# A nanobody against the UPF0122 protein GX864_03605

The target was GX864_03605, a UPF0122 family protein from the Terrabacteria group of bacteria, and the binder was a 122-residue nanobody.

Target sequence: MEEIILLNELYDYYGELLTEKQRFYFEKYYFENLTMQEIAEIESVSKNAVSKQLDTIVKKLKDYEDKLKLKNKKENIRKIINKLDQEVQEEIEKHL

Starting nanobody: QVQLAESGGGLVQAGGSLRLSCAASGRTESLYSMGWFRQAPGKERDFVAGISLVYGDTYYADSVKGRFTITRDNYKNTLYLQMDSLKPEDTAVYYCKGAERDPSTGRYTIVWGQGTLVTVSS

Here is the predicted structure of the unmutated complex.
Amino acid sequence: MEEIILLNELYDYYGELLTEKQRFYFEKYYFENLTMQEIAEIESVSKNAVSKQLDTIVKKLKDYEDKLKLKNKKENIRKIINKLDQEVQEEIEKHL
Amino acid sequence: QVQLAESGGGLVQAGGSLRLSCAASGRTESLYSMGWFRQAPGKERDFVAGISLVYGDTYYADSVKGRFTITRDNYKNTLYLQMDSLKPEDTAVYYCKGAERDPSTGRYTIVWGQGTLVTVSS
């Protein structure tokens, strides 16, 4: 559960850095809930090849966050501004 | 709808060769990918080889790399599997498979042939 939420957030930040094919695999598996077998059948590859590709994609997304830290920075800023008036929070959120 | 028909199966001695054919008919322009799968008695259907019809990339199971070659004749809408250096472990019913993409919905539909038996004797 927490891993899926994390991956969805990372995909929002970094999905455009993936290839078109990598986005296809990620979206079919995580957003459309296709099984690895169903994806393998669509792509005409082995199920193991799908599993390895998904692992590679997940590692790439995590590596992007490790290096760029966009999610971590946004979360830290949100913790700080949570103490501010609602109107100020909303204005700052527009830029995150 | 796409229909798939396999042929070329049979009995062959270990070390021998066979070429399987899969003729596609009907709305073949909707095909996204094609491949070969096989099912030995009492086992699940396993991937053998596949080809992307959009990009032309080919894929092989580790157990057949270097021995099997997948090719396609676009003009004849026919998929081939050249099987060389056959082993008794290759004995199975071989199925041709296609994945169709519906351009109006974006959904994929899997189409299977009826299968062709390959028996490799020791």

The site on the target comprised Glu20, Lys21, Phe24, Lys28, Glu41, Ile42 and Glu43, all in helices, and the loop residues Ser44, Val45 and Ser46. Numbering runs sequentially along each chain rather than following an antibody scheme. Every structure and change in binding described here was computed, and none was measured.

## The binder's three CDR loops

Round 1 made Gly50Ala in the binder's CDR2. The starting nanobody could not be placed reliably on the target, so the glycine had no known partner. The mutation was predicted to hurt binding. The variant had no settled position either, leaving no contacts to explain why.

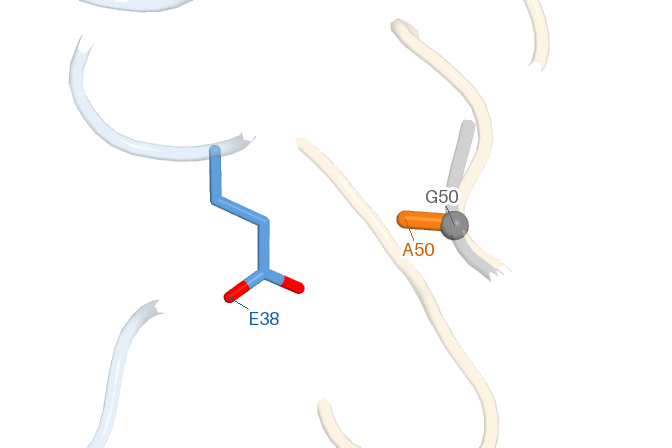
Gly50Ala near target Glu38, with the old binder laid onto the new pose and, as in every close-up, the old side chain gray, the new one orange and target residues blue. The close-ups each come from a single predicted structure, whose polar contacts are dashed; some don't hold up in repeat predictions, and the text doesn't count them.

Round 2 modified the starting design through Tyr32Phe, at a CDR1 position with no assignable contacts. Predicted affinity fell. The ring lost only its hydroxyl, and the placement remained too uncertain to interpret.

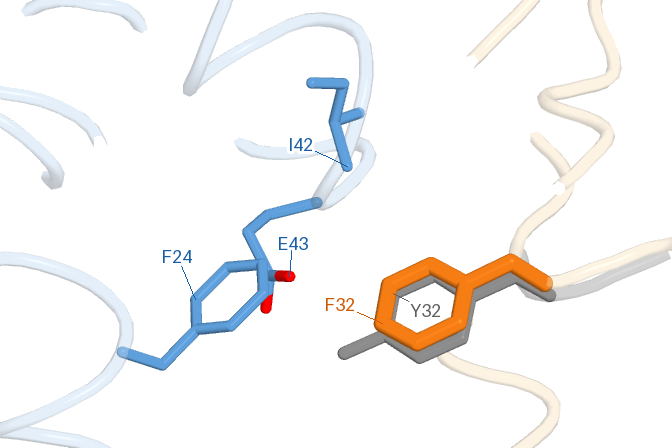
Tyr32Phe with target Phe24, Ile42 and Glu43.

Round 3 paired Met34Ser in CDR1 with Ala99Leu in CDR3, neither old residue having a known partner. The computed effect on binding was unfavorable. Shrinking one side chain while enlarging the other produced no trustworthy complex.

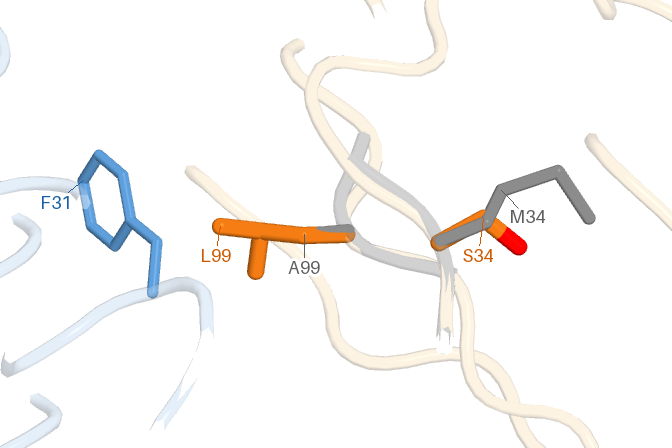
Ala99Leu and Met34Ser with target Phe31, the old binder laid onto the new pose.

Round 4 brought in Ser33His in CDR1 and Ala99Tyr and Ile110Trp in CDR3, again at positions without defined contacts. Together they reduced modelled binding. The added rings found no dependable place on the target, and none could be blamed individually.

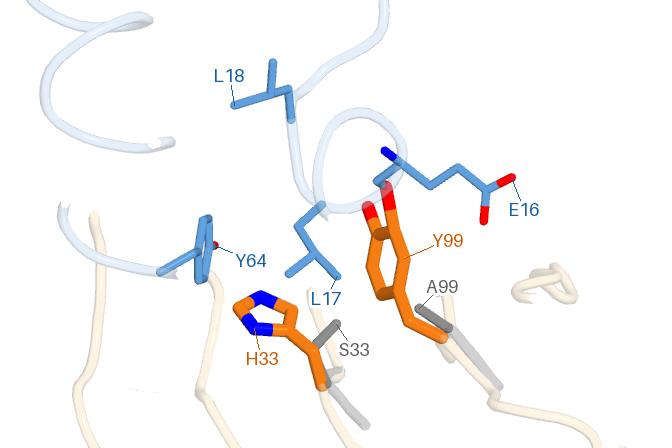
Ser33His and Ala99Tyr with target Glu16, Leu17, Leu18 and Tyr64, the old binder laid onto the new pose.

Round 5 built Gly35Lys in CDR1 and Tyr59Leu in CDR2 into the starting design, where neither had an established contact. This variant was predicted to be the weaker binder. Its docking was also uncertain, so the cause stayed open.

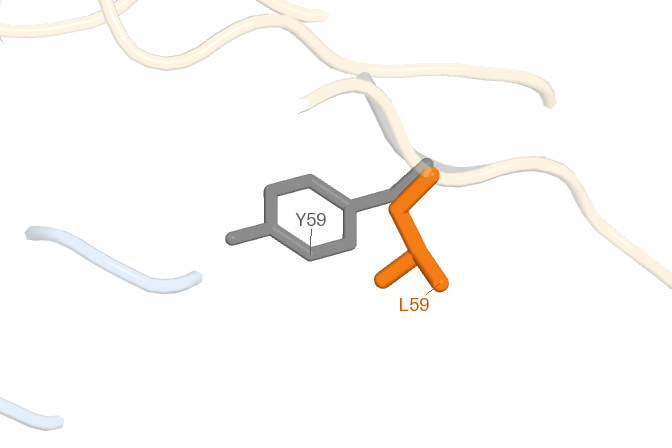
Tyr59Leu, with the old binder laid onto the new pose and no target residue near enough to draw.

Round 6 changed CDR2 with Gly50Glu, Asp57Gln and Tyr59Asn, all at positions with no known partners. The set was predicted to be detrimental to binding. This more polar loop gave no reliable interface from which to read a reason.

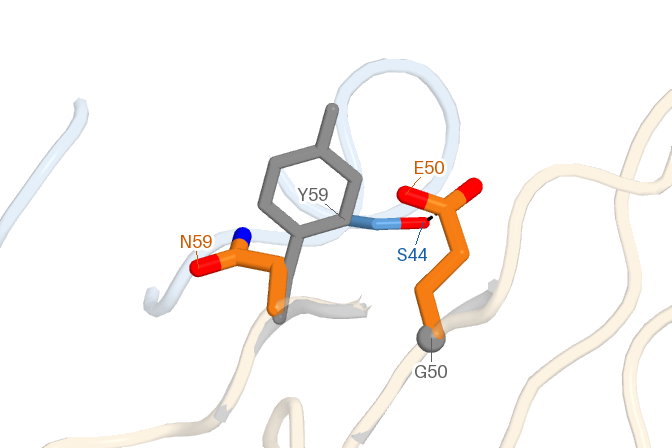
Tyr59Asn and Gly50Glu with target Ser44, the old binder laid onto the new pose.

Round 7 concerned Ser33Arg alone, the serine still having no defined contact. It was expected to hurt binding. Although the target has many glutamates, the added positive charge did not settle the nanobody anywhere.

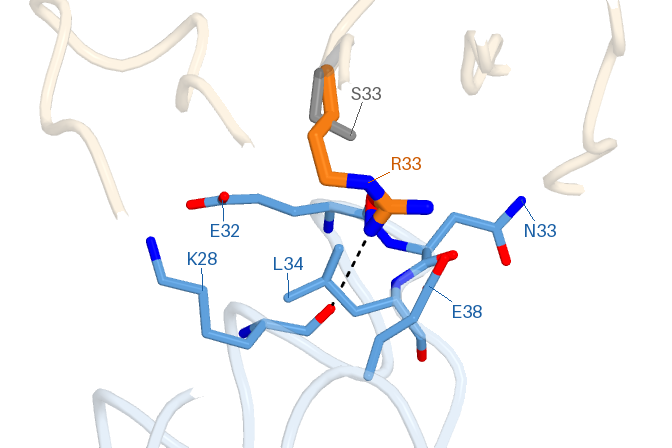
Ser33Arg with target Lys28, Glu32, Asn33, Leu34 and Glu38, the old binder laid onto the new pose.

Round 8 modified the starting design through Tyr32Trp and Tyr59Ser, replacing tyrosines that had no assignable partners. Predicted affinity rose sharply, and this became the best design so far, with both mutations carried forward. A defined interface now appeared. Binder Trp32 lay against target Phe24 and Ile42 and hydrogen-bonded to Glu43, while binder Ser59 rested against target Val45. An indole offers both a broad hydrophobic face and a hydrogen-bond donor, which plausibly suited a nonpolar patch edged by a glutamate. The smaller serine may have made room for the target's loop. Since the mutations arrived together, the credit could not be divided.

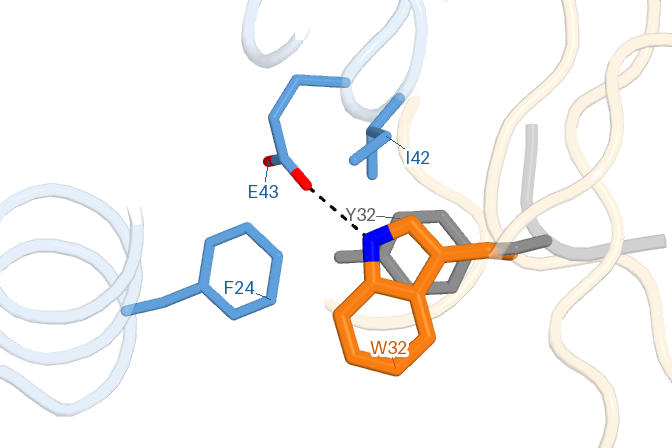
Tyr32Trp with target Phe24, Ile42 and Glu43.

## CDR3 and CDR2 against the target's helices

Round 9 made Lys97Arg in CDR3. The lysine had leaned on target Glu41 and hydrogen-bonded to its backbone and to Ser44. The computed effect on binding was unfavorable. Arginine kept those interactions, but its neighbors shifted: binder Tyr108 lost contact with target Phe24, and Ile110 with Glu41, while binder Tyr55 gained contact with target Phe24 and Glu43. The bulkier guanidinium group may have disturbed the way CDR3 sat on the helices.

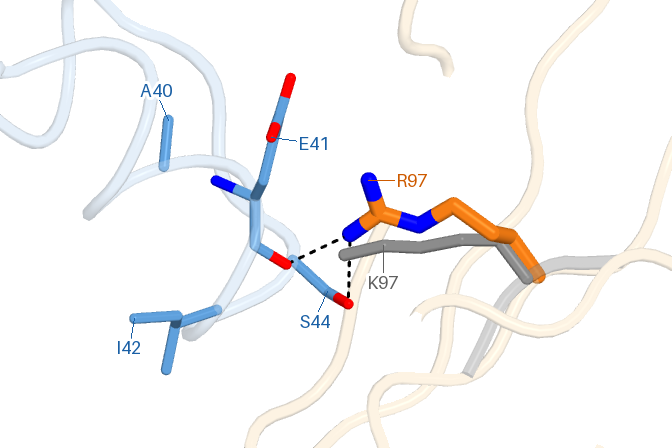
Lys97Arg with target Ala40, Glu41, Ile42 and Ser44.

Round 10 made Tyr108Phe in CDR3, where the tyrosine had lain against target Phe24 and Ile42. The mutation boosted predicted binding and was kept in the best design so far. Phenylalanine touched the same residues, so the contacts alone did not explain the gain. The hydroxyl had shown no hydrogen bond to the target, and removing it may have spared the cost of holding a polar group against a hydrophobic surface.

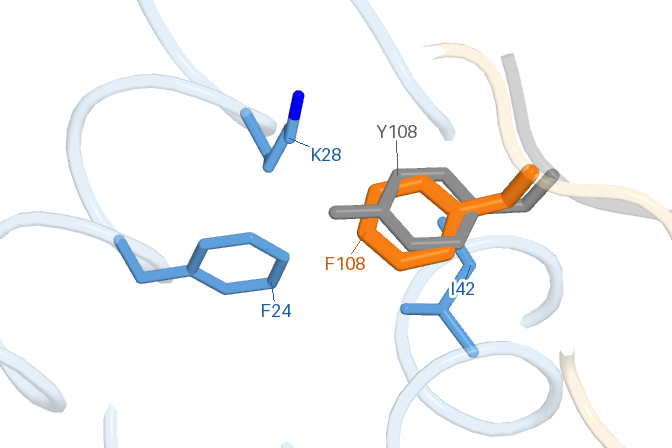
Tyr108Phe with target Phe24, Lys28 and Ile42.

Round 11 built Tyr55Arg in CDR2, and Lys97Gln and Ser104Val in CDR3, into that design. Binder Tyr55 had rested on target Lys21, Lys97 had engaged target Glu41 and Ser44, and Ser104 had made no lasting contact. The variant was predicted to be the stronger binder, and all three mutations passed into the best design so far. Arg55 stayed against target Lys21 and added salt bridges to Glu20 and Glu43. Gln97 gave up the packing against target Glu41 but preserved the hydrogen bonds to its backbone and to Ser44, so these evidently needed no positive charge. Val104 still had no regular partner, and binder Ile110 gained contact with target Ile42. An arginine linking acidic residues on separate helices was an attractive explanation, though no variant isolated it.

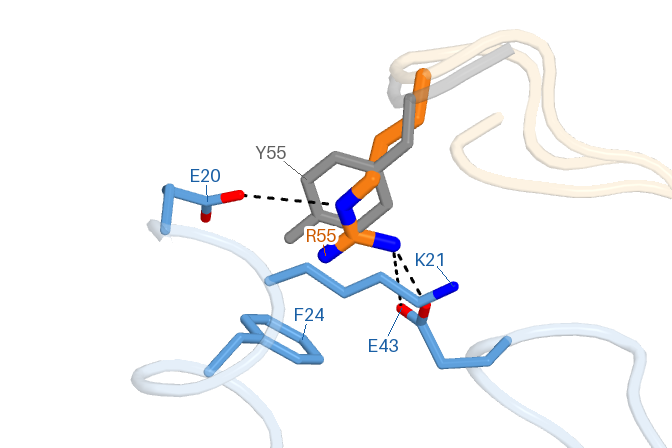
Tyr55Arg with target Glu20, Lys21, Phe24 and Glu43.

Round 12 combined Asp57Ser in CDR2 with Ala99Gly in CDR3. The aspartate had formed a salt bridge with target Lys21, and the alanine had sat against target Ile42. The pair was predicted to be detrimental to binding. Ser57 held no consistent contact, and Gly99 only grazed target Glu41 and Ile42. Binder Phe108 picked up contact with target Lys28, apparently without compensating. Loss of the charge pair, loss of the methyl group, or both could have been responsible.

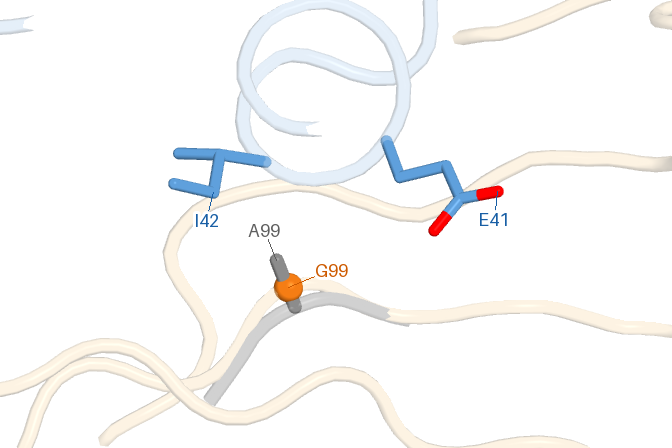
Ala99Gly with target Glu41 and Ile42.

## Around target Ile42, Glu43 and Ser44

Round 13 took up Trp32Ile and Ser33Tyr in CDR1. The tryptophan had covered target Phe24 and Ile42 and bonded to Glu43. The serine had touched target Glu43 and hydrogen-bonded to the Ile42 backbone and Ser44. The mutations were predicted to hurt binding severely, and the nanobody could no longer be placed reliably. Isoleucine lacks the indole's breadth and its donor, while tyrosine would hold its hydroxyl much farther out than serine. Either change might have undone the fit.

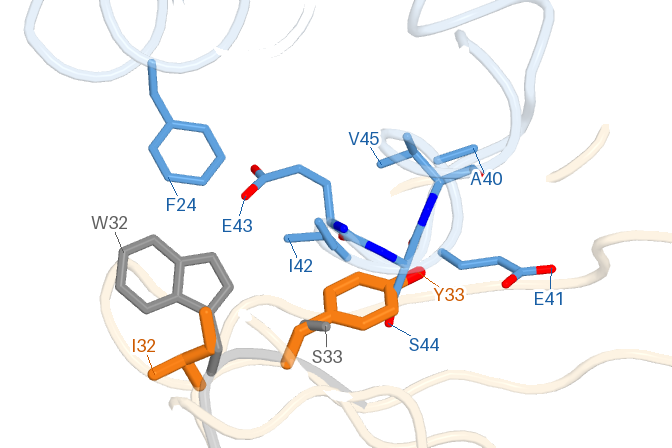
Ser33Tyr and Trp32Ile, laid onto the earlier pose, with target Phe24 and the stretch from Ala40 to Val45.

Round 14 modified the best design so far through Ser33Arg alone, replacing the same serine that bonded to the target's Ile42 backbone and Ser44. Predicted affinity fell steeply, and the defined binding mode disappeared. Here the loss belonged to one position. Target Glu43 was close by, yet a complementary charge was not enough. Most likely, a long side chain could not reproduce serine's close-range hydrogen bonds in the space available.

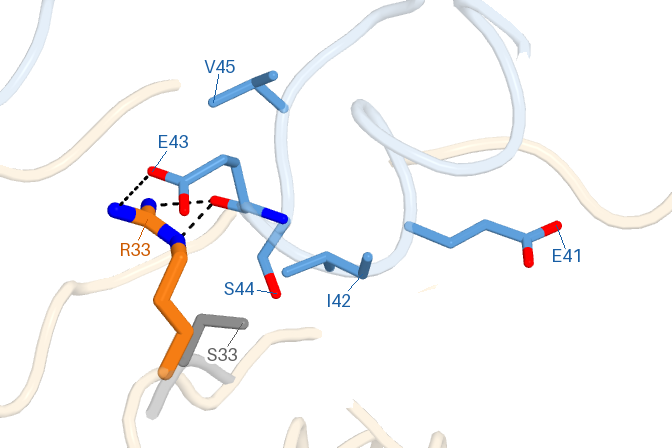
Ser33Arg with target Glu41, Ile42, Glu43, Ser44 and Val45.

Round 15 made Gly50Asp in CDR2, where the glycine had just brushed target Ser44. The computed effect on binding was strongly unfavorable, and no dependable complex remained. A residue with little contact can still matter by leaving room. Aspartate probably crowded the target's loop or the binder's own neighboring residues, and its charge may have added to the cost. The earlier variants with alanine or glutamate here were consistent with that, although they said little without a defined interface.

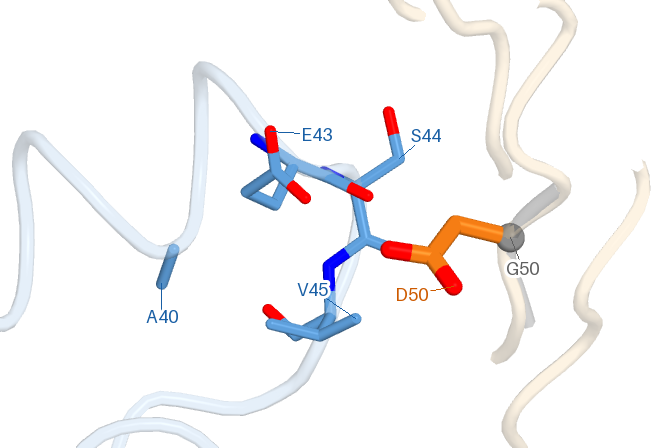
Gly50Asp, laid onto the earlier pose, with target Ala40, Glu43, Ser44 and Val45.

Round 16 joined Trp32Tyr to Ala99Trp. Both old residues had touched target Ile42, with Trp32 also engaging Phe24 and Glu43. The combination greatly reduced modelled binding and left the docking uncertain. Restoring the original tyrosine shrank the aromatic surface in CDR1, while the new tryptophan may have been too large for a spot that a methyl group had filled. The two effects could not be separated.

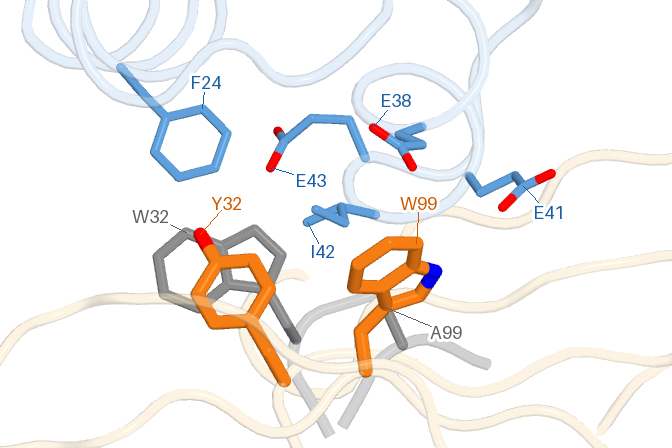
Trp32Tyr and Ala99Trp with target Phe24, Glu38, Glu41, Ile42 and Glu43.

Round 17 built Ser33Gly, Gly50Ala and Ile110Tyr into the best design so far. Binder Ser33 had bonded to the target's Ile42 backbone and Ser44, Gly50 had lightly met Ser44, and Ile110 had rested on Glu41 and Ile42. The variant was predicted to be much the weaker binder, and it had no reliable placement. It removed a hydrogen-bonding hydroxyl and added bulk at two interface positions, any of which might have contributed.

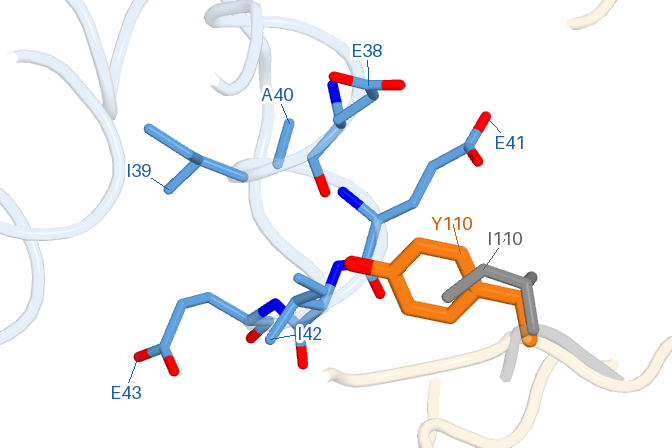
Ile110Tyr, laid onto the earlier pose, with the target stretch from Glu38 to Glu43.

## The patch at target Phe24

Round 18 made Phe108Leu in CDR3, replacing the ring that lay on target Phe24 and Ile42. The mutation was predicted to be detrimental to binding. Leucine reached the same residues, and binder Phe37 and Trp112 gained contact with target Glu41, so no lost contact accounted for the result. A flat ring may simply have covered this patch better than a branched chain. Taken with round 10, this suggested a preference for a side chain that was both aromatic and nonpolar.

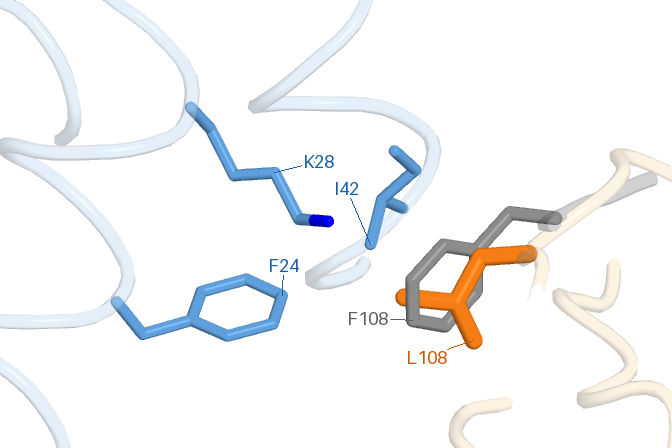
Phe108Leu with target Phe24, Lys28 and Ile42.

## The whole interface

The best design overall came from round 11 and carried Tyr32Trp, Tyr55Arg, Tyr59Ser, Lys97Gln, Ser104Val and Tyr108Phe. It was predicted to bind far better than the starting nanobody, though its modelled interface was only moderately certain.

Final nanobody: QVQLAESGGGLVQAGGSLRLSCAASGRTESLWSMGWFRQAPGKERDFVAGISLVRGDTSYADSVKGRFTITRDNYKNTLYLQMDSLKPEDTAVYYCQGAERDPVTGRFTIVWGQGTLVTVSS

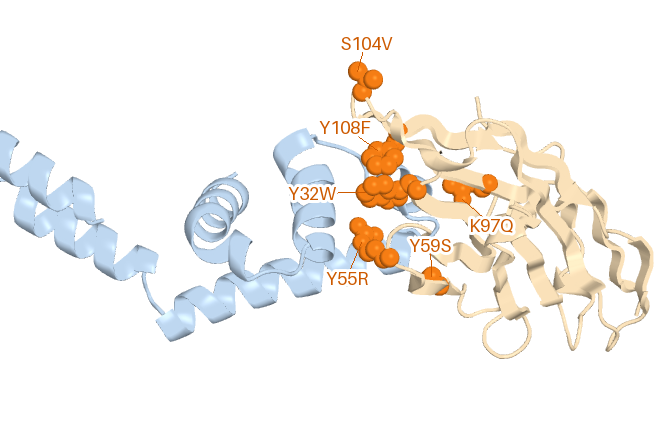
The final complex, with the target pale blue, the binder pale orange and the side chains that differ from the start as orange spheres.

The predictions favored covering target Phe24 and Ile42 with aromatic side chains: tryptophan at binder position 32, which also bonded to target Glu43, and phenylalanine at 108. Binder Ala99 and Ile110 completed the packing around Ile42.

Along target Glu41 to Ser44, they favored a close approach and neutral hydrogen bonds, with serine at binder position 33, glutamine at 97 and glycine leaving room at 50. Binder Ser59 met target Val45, and the framework residue Phe47 lay along the target's Ser44 to Ser46 loop. At the charged edge, the favored design set binder Arg55 against target Glu20 and Glu43, and Asp57 against target Lys21. Support for positions 32, 55, 57, 59, 99 and 110, and for glutamine at 97, rested on modelled contacts and combined mutations, while Val104 had no evident role.

The clearest things to avoid, according to the predictions, were arginine at binder position 33 and aspartate at 50, followed by arginine at 97 and leucine or tyrosine in place of Phe108. Variants with large rings at 99 or 110 also fared poorly, though always alongside other mutations.